# Recognition of a tryptophan loop by an antibody Fv

A tryptophan, flanked by proline and arginine, sits in a loop of the archaeal UPF0235 protein ENN11_01665, the target of this antibody Fv design. All structures were modelled, and every effect on binding is a prediction drawn from them.

Target sequence: MYSKAISETGDGVLIDVMVVPNSKETAMEWDPWRSRVRVKVRARPAKGKANEEVVEVFSSVGPSRIIRGHRSREKTVLIEASPDEVTSFLASYLQKS

Starting design: VH: QVQLQESGPGLVAPSQSLSITCTVSGFSLTSSAVNWVRQPPGKGLEWLGMITKADDKLYNSALKSRLSISKDNSKSQVFLKMNSLHTDDTARYYCARSSDQGMDYWGQGTTVTVSS VL: DIVLTQSPASLSASVGETVTITCRASGNIFRDLAWYQQKQGKSPQLLVYYASKLADGVPSRFSGSGSGTQYSLKINSLQPDDFGSYYCQHQFIFPFTFGGGTKLEIK

A model of the two together, with the target as the first chain:
């Protein structure tokens, strides 16, 4: 399922996401055809505000930054945490049926 | 060059099953999803389902009890099966590749007529 | 399921005119909307994705716009080759759905 969006590196875990700005709530959903975690954020897309909120969501797991796609809805986030910590965090959002 | 081609039975009796094969070339089924879409004569397009590059199967809500989508990556083939056919299942059936933009390549479609 | 309602269902226009087709979604689809053109007897072709981006090879006289639940396709300076049917389709959340279509006839 969402394991297709996750890669391990020496610096932590990479997550491929698709950002949905202007949402009424902060949420995560699996997008199986894009193989990305959909991250709904409240922020507008302008001036990096959506990027700041995306980083903040993942920063609860470990230090996080966008490494690809700063100007795209499709982004890659590096999380400086163990794969188990990241997997547990994602499970709390994505395993709701 | 990307191509998709549907092959189906043409005429099928009501209550029987429909099987259609989509043969693809110019891309790998491990890198792109494939959709099934149908169009009854003189009517609009109806999305039936998708098989993702990761083998997830997703279906039209109204039809999912009768649909099965599968694929064989090594043969570059995607399969649609529909059970318990009705005459209103008469349509042209398309397979279409998804990119992150949308359904960017379509087959020519194959007509299936459900009649006694 | 997200329902897409297209307007008008059919439309007649002359070569050189500008026409606009609308697509209303029953819920927010966050600009994840595509437009397809289908000429008589042929397969659909992708025109627009993500509400406003043109697919490769699509003439600039086509343009898409919209957000939230309201979307439009505009065809400037209508050409004889533009007649056919037009469908909107969302790919935001499963299941994907198409609008009912708009048949464009040249006077």
């Amino acid at each position: 399922m969402y394991s297709k969006a996750i890669s391990e590196t020496g610096d932590g875990v990479l997550i491929d996401v698709m950002v949905v700005p202007n949402s009424k709530e902060t949420a995560m959903e699996w997008d199986p055809w894009r193989s990305r975690v959909r991250v709904k954020v409240r922020a507008r897309p302008a001036k990096g505000k959506a990027n700041e909120e995306v980083v903040e969501v993942f920063s609860s797991v470990g230090p996080s930054r966008i490494i690809r796609g700063h100007r795209s809805r499709e982004k890659t986030v590096l999380i400086e945490a163990s794969p188990d910590e990241v997997t547990s965090f994602l499970a709390s959002y994505l395993q709701k049926s | 060059q990307v191509q998709l081609q549907e092959s189906g039975p043409g005429l099928v009796a009501p209550s029987q099953s429909l099987s259609i094969t989509c043969t693809v070339s110019g891309f790998s089924l491990t890198s792109s999803a494939v959709n099934w879409v149908r169009q009854p004569p003189g009517k609009g397009l109806e999305w039936l389902g998708m098989i993702t590059k990761a083998d997830d199967k997703l279906y039209n809500s109204a039809l999912k009890s009768r649909l099965s989508i599968s694929k064989d990556n090594s043969k570059s083939q995607v399969f649609l099966k529909m059970n318990s056919l009705h005459t209103d299942d008469t349509a042209r059936y398309y397979c279409a590749r998804s990119s992150d933009q949308g359904m960017d390549y379509w087959g020519q479609g194959t007509t299936v007529t459900v009649s006694s | 399921d997200i329902v897409l309602t297209q307007s008008p269902a059919s439309l007649s226009a002359s070569v050189g005119e500008t026409v606009t087709i609308t697509c209303r979604a029953s819920g927010n689809i966050f600009r994840d909307l595509a437009w397809y053109q289908q000429k008589q007897g042929k397969s659909p072709q992708l025109l627009v994705y993500y509400a406003s981006k043109l697919a490769d090879g699509v003439p600039s006289r086509f343009s898409g716009s919209g957000s939230g639940t309201q979307y439009s396709l505009k065809i400037n300076s209508l050409q004889p080759d533009d007649f056919g049917s037009y469908y909107c389709q969302h790919q935001f959340i499963f299941p994907f759905t198409f609008g009912g279509g708009t048949k464009l006839e040249i006077k």

Binder residues are marked HC (heavy chain) or LC (light chain), and unmarked residues belong to the target. Numbering is sequential along each chain.

## HC T52N and LC Q91Y/F92Y

These substitutions lay in CDR-H2 and CDR-L3 of the starting design, whose pose was too uncertain to assign contacts. The variant's predicted interaction gained greatly in strength, making it the running best. HC Asn52 hydrogen-bonded to the Pro32 backbone, LC Tyr91 lay against Trp33 and Arg34, and LC Tyr92 met Arg38 through packing and a backbone hydrogen bond. Polar anchors beside broad rings probably suited the loop, though their contributions were inseparable.

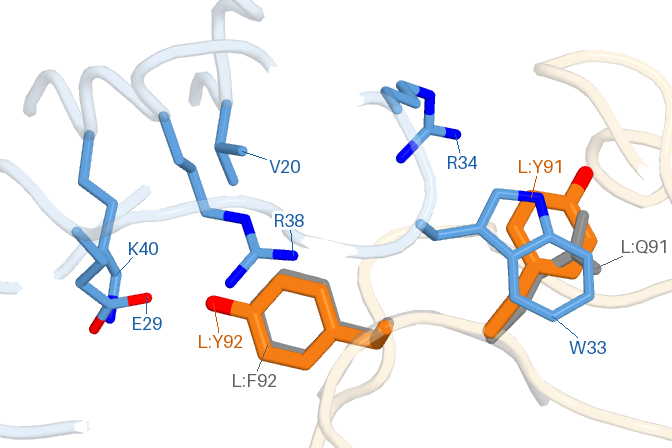
LC Q91Y/F92Y near Trp33, Arg34 and Arg38, with old side chains gray, new ones orange and target residues blue. Throughout, dashed lines are the polar contacts of just the one model drawn; the text follows the consensus of the predictions, so the two can differ.

## HC S99P/D100E and LC Y50I

In CDR-H3, HC Ser99 made a backbone hydrogen bond to Trp33, and HC Asp100 touched Arg34 and the like-charged Glu74. LC Tyr50, in CDR-L2, packed against and hydrogen-bonded to Arg73. With the substitutions in place, modelled engagement was far worse than by the running best. No reliable pose emerged, perhaps because proline constrained the loop or isoleucine lacked tyrosine's ring and hydroxyl.

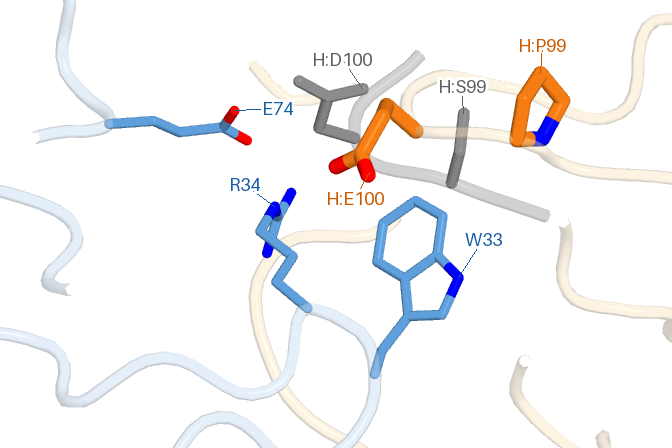
HC S99P/D100E with Trp33, Arg34 and Glu74.

## HC D100S

Serine alone replaced HC Asp100, the acid beside Arg34 and Glu74. The binder likely ranked below the running best. HC Ser100 kept the Arg34 contact and hydrogen-bonded to Glu74, an apparently favorable exchange that left the decline unexplained.

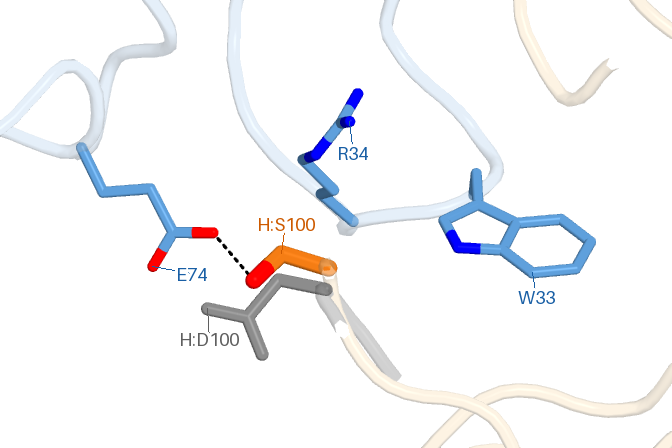
HC D100S with Trp33, Arg34 and Glu74.

## LC F94I

LC Phe94, in CDR-L3, only grazed Pro32. The isoleucine variant gained predicted strength and became the running best. LC Ile94 settled against Pro32, as did LC Phe96, while LC Tyr92 gained a hydrogen bond to Glu29. The smaller, branched side chain may have allowed a closer fit, although LC Asp32 lost its salt bridge to Arg73.

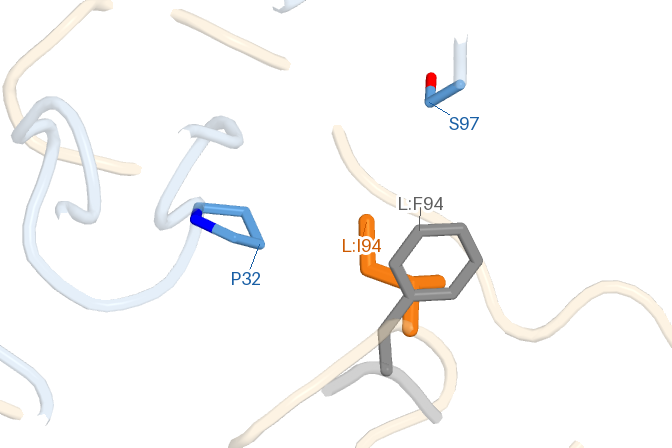
LC F94I with Pro32.

## LC Y50P/Y92P/F96Y

LC Tyr50 rested on Arg73, LC Tyr92 bonded to Glu29, Arg38 and Lys40, and LC Phe96 covered Pro32 and Trp33. Once all were replaced, the target was predicted to be engaged far worse. The Fv adopted a different pose, with LC Pro50 out of steady contact, LC Pro92 skimming Glu8 to Gly10, and LC Tyr96 hydrogen-bonded to the Gly10 backbone. Losing both tyrosines plausibly undid the original fit.

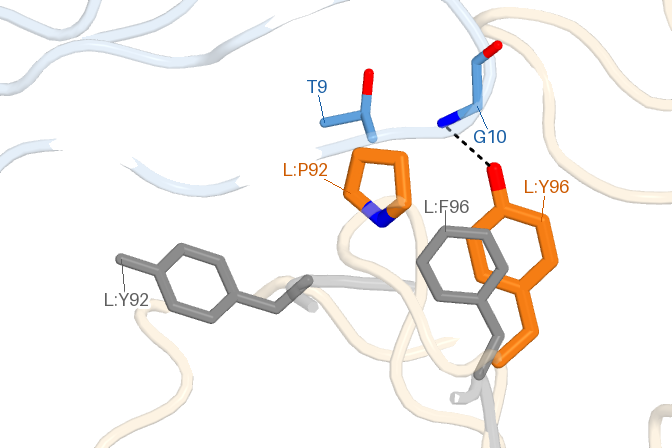
LC Y92P/F96Y near Thr9 and Gly10, with the old binder laid onto the new pose.

## HC K53R/D100Y and LC D32T

HC Lys53 brushed Arg34, HC Asp100 adjoined Glu74, and LC Asp32, in CDR-L1, formed a salt bridge with Arg34. The variant likely ranked far below the running best. It had no dependable pose. Removing two acids near an arginine-rich surface may have contributed, as may the added bulk.

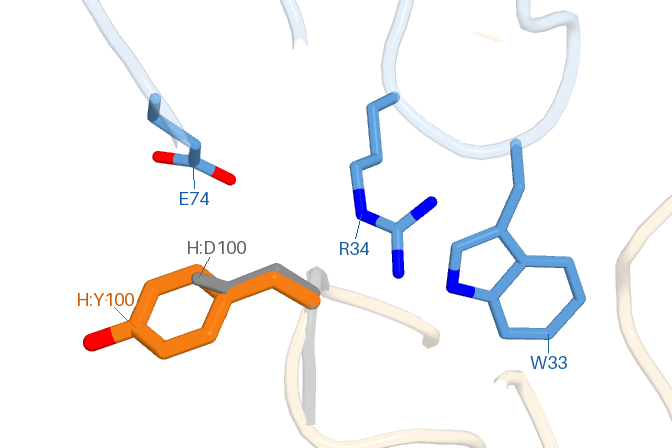
HC D100Y near Trp33, Arg34 and Glu74, with the variant laid onto the earlier pose.

## HC A54L/S99T/D100S

HC Ala54 touched Lys4, HC Ser99 made its backbone bond to Trp33, and HC Asp100 faced Glu74. The computed interaction roughly kept its strength, and the running best stood. HC Leu54 still touched Lys4, HC Thr99 had little contact with Trp33, and HC Ser100 hydrogen-bonded to Glu74. Small gains and losses may have cancelled.

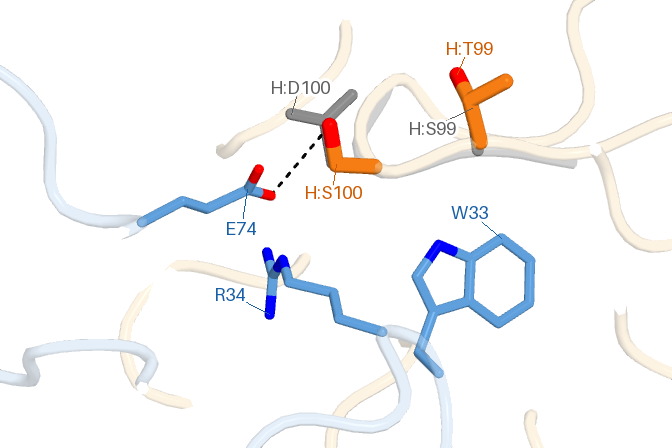
HC S99T/D100S with Trp33, Arg34 and Glu74.

## HC N52Y and LC Y50F/F96W

HC Asn52 bonded to the Pro32 backbone, LC Tyr50 lay on Arg73, and LC Phe96 met Pro32 and Trp33. With these substitutions, predicted engagement was far worse. HC Tyr52 kept the bond and packed against Pro32 and Trp33, LC Trp96 retained only Trp33, and LC Phe50 scarcely reached Arg73. The pose shifted, suggesting that the larger rings crowded the loop.

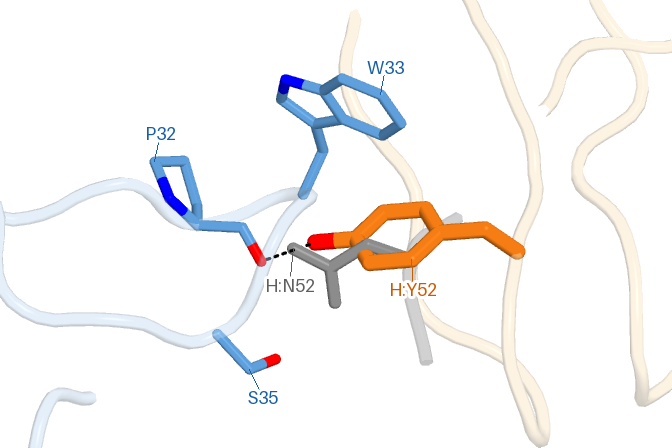
HC N52Y with Pro32, Trp33 and Ser35.

## HC D100S with LC Ile94 present

HC Asp100, still against Glu74, was again replaced by serine alone. The binder likely ranked alongside the running best, which was retained. HC Ser100 again touched Arg34 and hydrogen-bonded to Glu74. In neither background did relieving the apparent repulsion bring a predicted benefit.

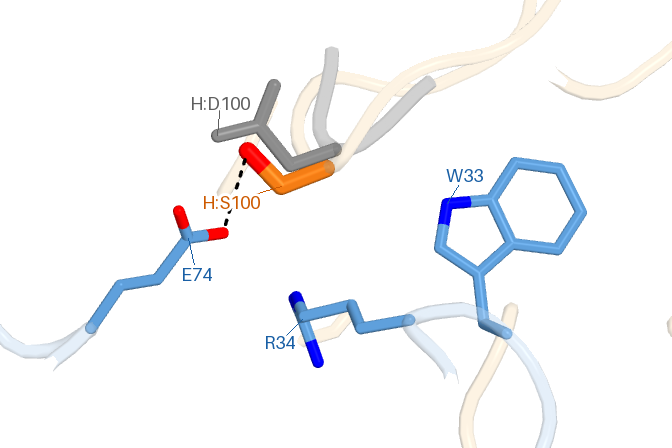
HC D100S with Trp33, Arg34 and Glu74.

## HC A54S/S99Y and LC Y92D

HC Ala54 contacted Lys4, HC Ser99 bonded to Trp33, and LC Tyr92 spanned Glu29, Arg38 and Lys40. The modelled interaction lost strength against the running best. In a shifted pose, HC Ser54 added a backbone bond to Lys4, but HC Tyr99 found no stable partner. LC Asp92 formed a salt bridge with Arg38 while abandoning Glu29 and Lys40, so the new charge pair may not have repaid the lost reach.

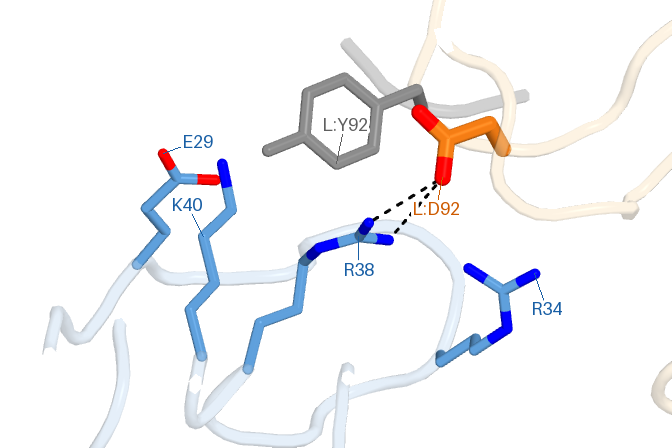
LC Y92D with Glu29, Arg34, Arg38 and Lys40.

## HC S98I

HC Ser98, in CDR-H3, lay against Trp33. With isoleucine there, the target was predicted to be engaged better, and this became the running best. HC Ile98 offered the indole a larger nonpolar surface, the likely source of the gain. HC Leu58 and the LC Tyr91 backbone also met Trp33, and LC Asp32 regained Arg73, while HC Ser99 lost its backbone bond and LC Ile94 left Pro32.

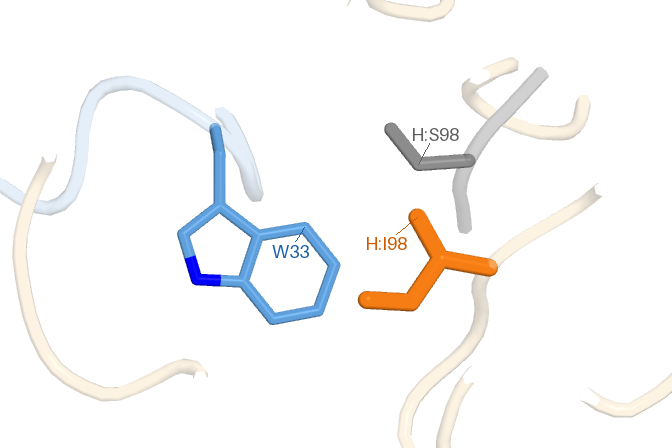
HC S98I with Trp33.

## HC L58F/Q101E and LC I93Y

HC Leu58 packed against Pro32 and Trp33, HC Gln101 had no lasting contact, and LC Ile93 grazed Arg38. The variant likely ranked above the running best, and all three substitutions were carried forward. HC Phe58 presented a ring to Pro32 and Trp33, HC Glu101 formed a salt bridge with Arg73, and LC Tyr93 remained peripheral. Aromatic packing, charge pairing or both could explain the gain.

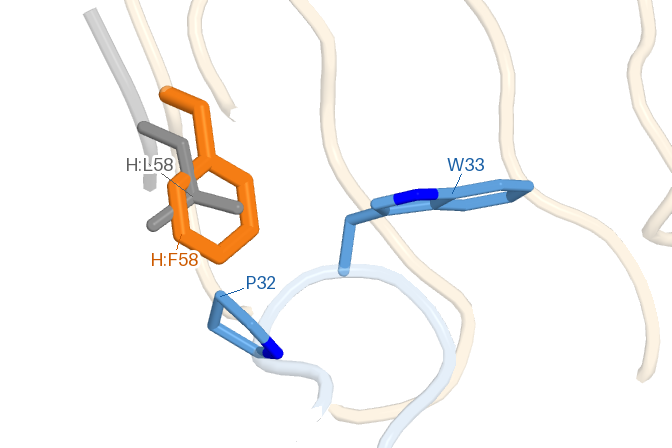
HC L58F with Pro32 and Trp33.

## HC N52M/D100Y and LC Y92E

HC Asn52 now hydrogen-bonded to Ser35 and the Pro32 and Trp33 backbone. HC Asp100 made a backbone bond to Arg34, and LC Tyr92 held Glu29 and Arg38. The predicted interaction lost much of its strength. The pose shifted, with HC Tyr100 against Trp33 and Arg34, and LC Glu92 paired with Arg34, Arg38 and Arg73. HC Met52 packed on the loop without asparagine's hydrogen bonds, one plausible cost.

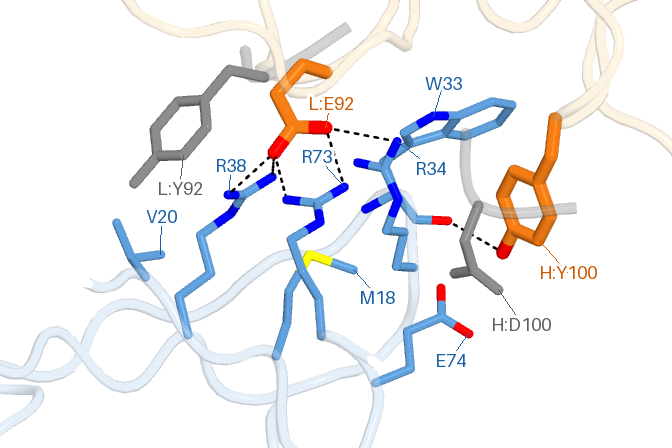
HC D100Y and LC Y92E with Trp33, Arg34, Arg38 and Arg73.

## HC D56E and LC Y91M/Y92D

HC Asp56 paired with Lys4, LC Tyr91 lay against Trp33, and LC Tyr92 linked Glu29 and Arg38. With the substitutions in place, computed engagement was far worse. HC Glu56 kept its salt bridge, LC Met91 still touched Trp33, and LC Asp92 paired with Arg38 but lost Glu29. The tyrosines probably supplied a shape that their replacements could not match.

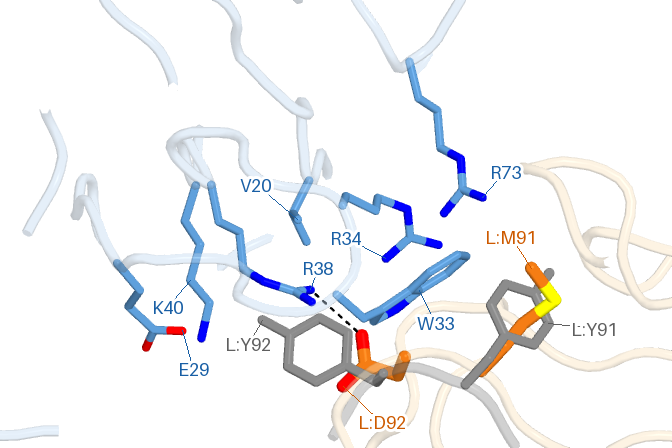
LC Y91M/Y92D with Glu29, Trp33, Arg34 and Arg38.

## HC A54T/F58E and LC I94Y

HC Ala54 skimmed Lys4 and Ser35, HC Phe58 covered Pro32 and Trp33, and LC Ile94 touched Trp33. The binder likely ranked far below the running best. HC Thr54 hydrogen-bonded to Lys4, and LC Tyr94 contacted Pro32 and Trp33, but HC Glu58 made no steady contact. Stripping nonpolar cover from the loop was a plausible cause, as was restoring a large ring at LC 94.

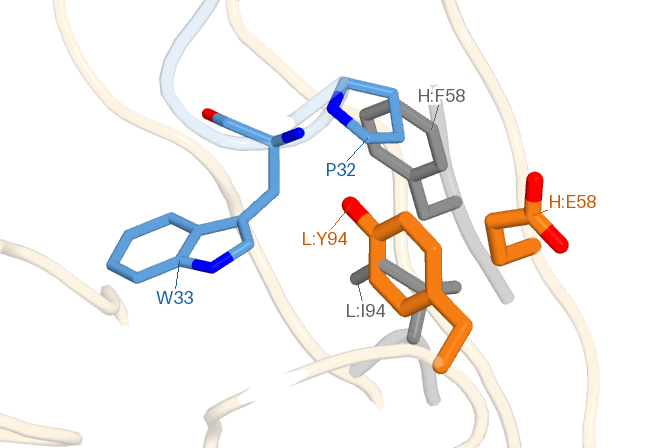
HC F58E and LC I94Y with Pro32 and Trp33.

## LC F96L

LC Phe96 rested against Trp33. The leucine variant roughly kept the predicted strength of the running best and was not adopted. LC Leu96 had no steady target contact, suggesting that the ring was dispensable here. Arg73 exchanged HC Glu101 for HC Asp100 as a partner.

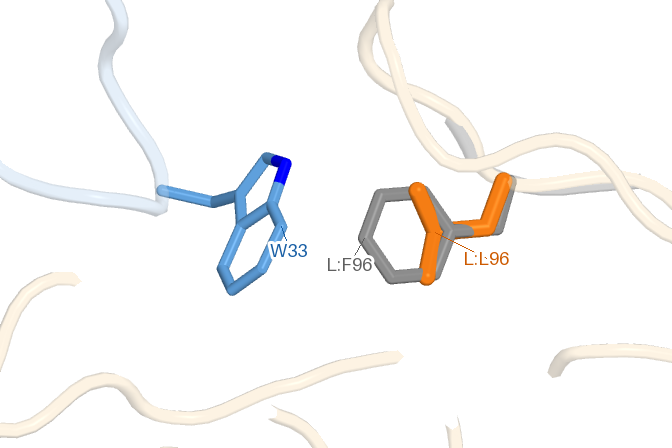
LC F96L with Trp33.

## What the target wants

The best design combined HC T52N/L58F/S98I/Q101E with LC Q91Y/F92Y/I93Y/F94I. It had a confidently modelled interface and was predicted to bind far better than the start.

Final design: VH: QVQLQESGPGLVAPSQSLSITCTVSGFSLTSSAVNWVRQPPGKGLEWLGMINKADDKFYNSALKSRLSISKDNSKSQVFLKMNSLHTDDTARYYCARISDEGMDYWGQGTTVTVSS VL: DIVLTQSPASLSASVGETVTITCRASGNIFRDLAWYQQKQGKSPQLLVYYASKLADGVPSRFSGSGSGTQYSLKINSLQPDDFGSYYCQHYYYIPFTFGGGTKLEIK

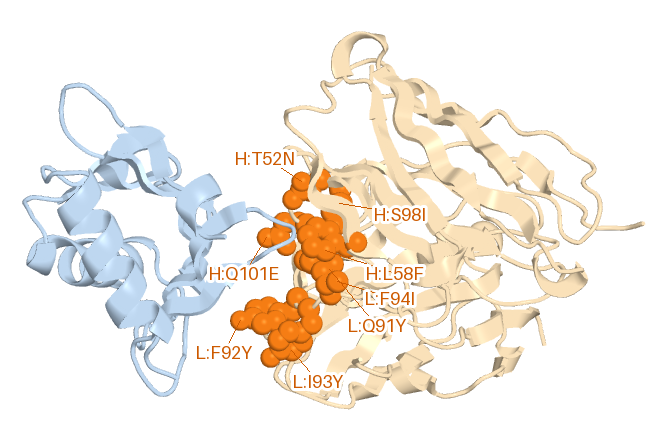
The final complex, with the target pale blue, the binder pale orange and side chains that differ from the start as orange spheres.

The predictions favored a nonpolar enclosure for Trp33, built from HC Met50, Phe58 and Ile98 with LC Tyr91, Ile94 and Phe96, the last of which could give way to leucine. The isoleucines had the clearest support, each having helped as a single substitution.

Around this core, the models favored a compact hydrogen-bonding amide at HC 52 for the loop backbone, and tyrosines at LC 92 for Glu29 and Arg38 and at LC 50 for Arg73. Acids met the basic rim: LC Asp32 paired with Arg34 and Arg73, HC Glu101 with Arg73, and HC Asp56 with Lys4.

The predictions discouraged prolines at contact positions, bulk at HC 52 or HC 100, and acids in place of the rings at HC 58 or LC 92, even where new salt bridges formed. Those warnings all came from combined substitutions, so they apply less certainly to any one position.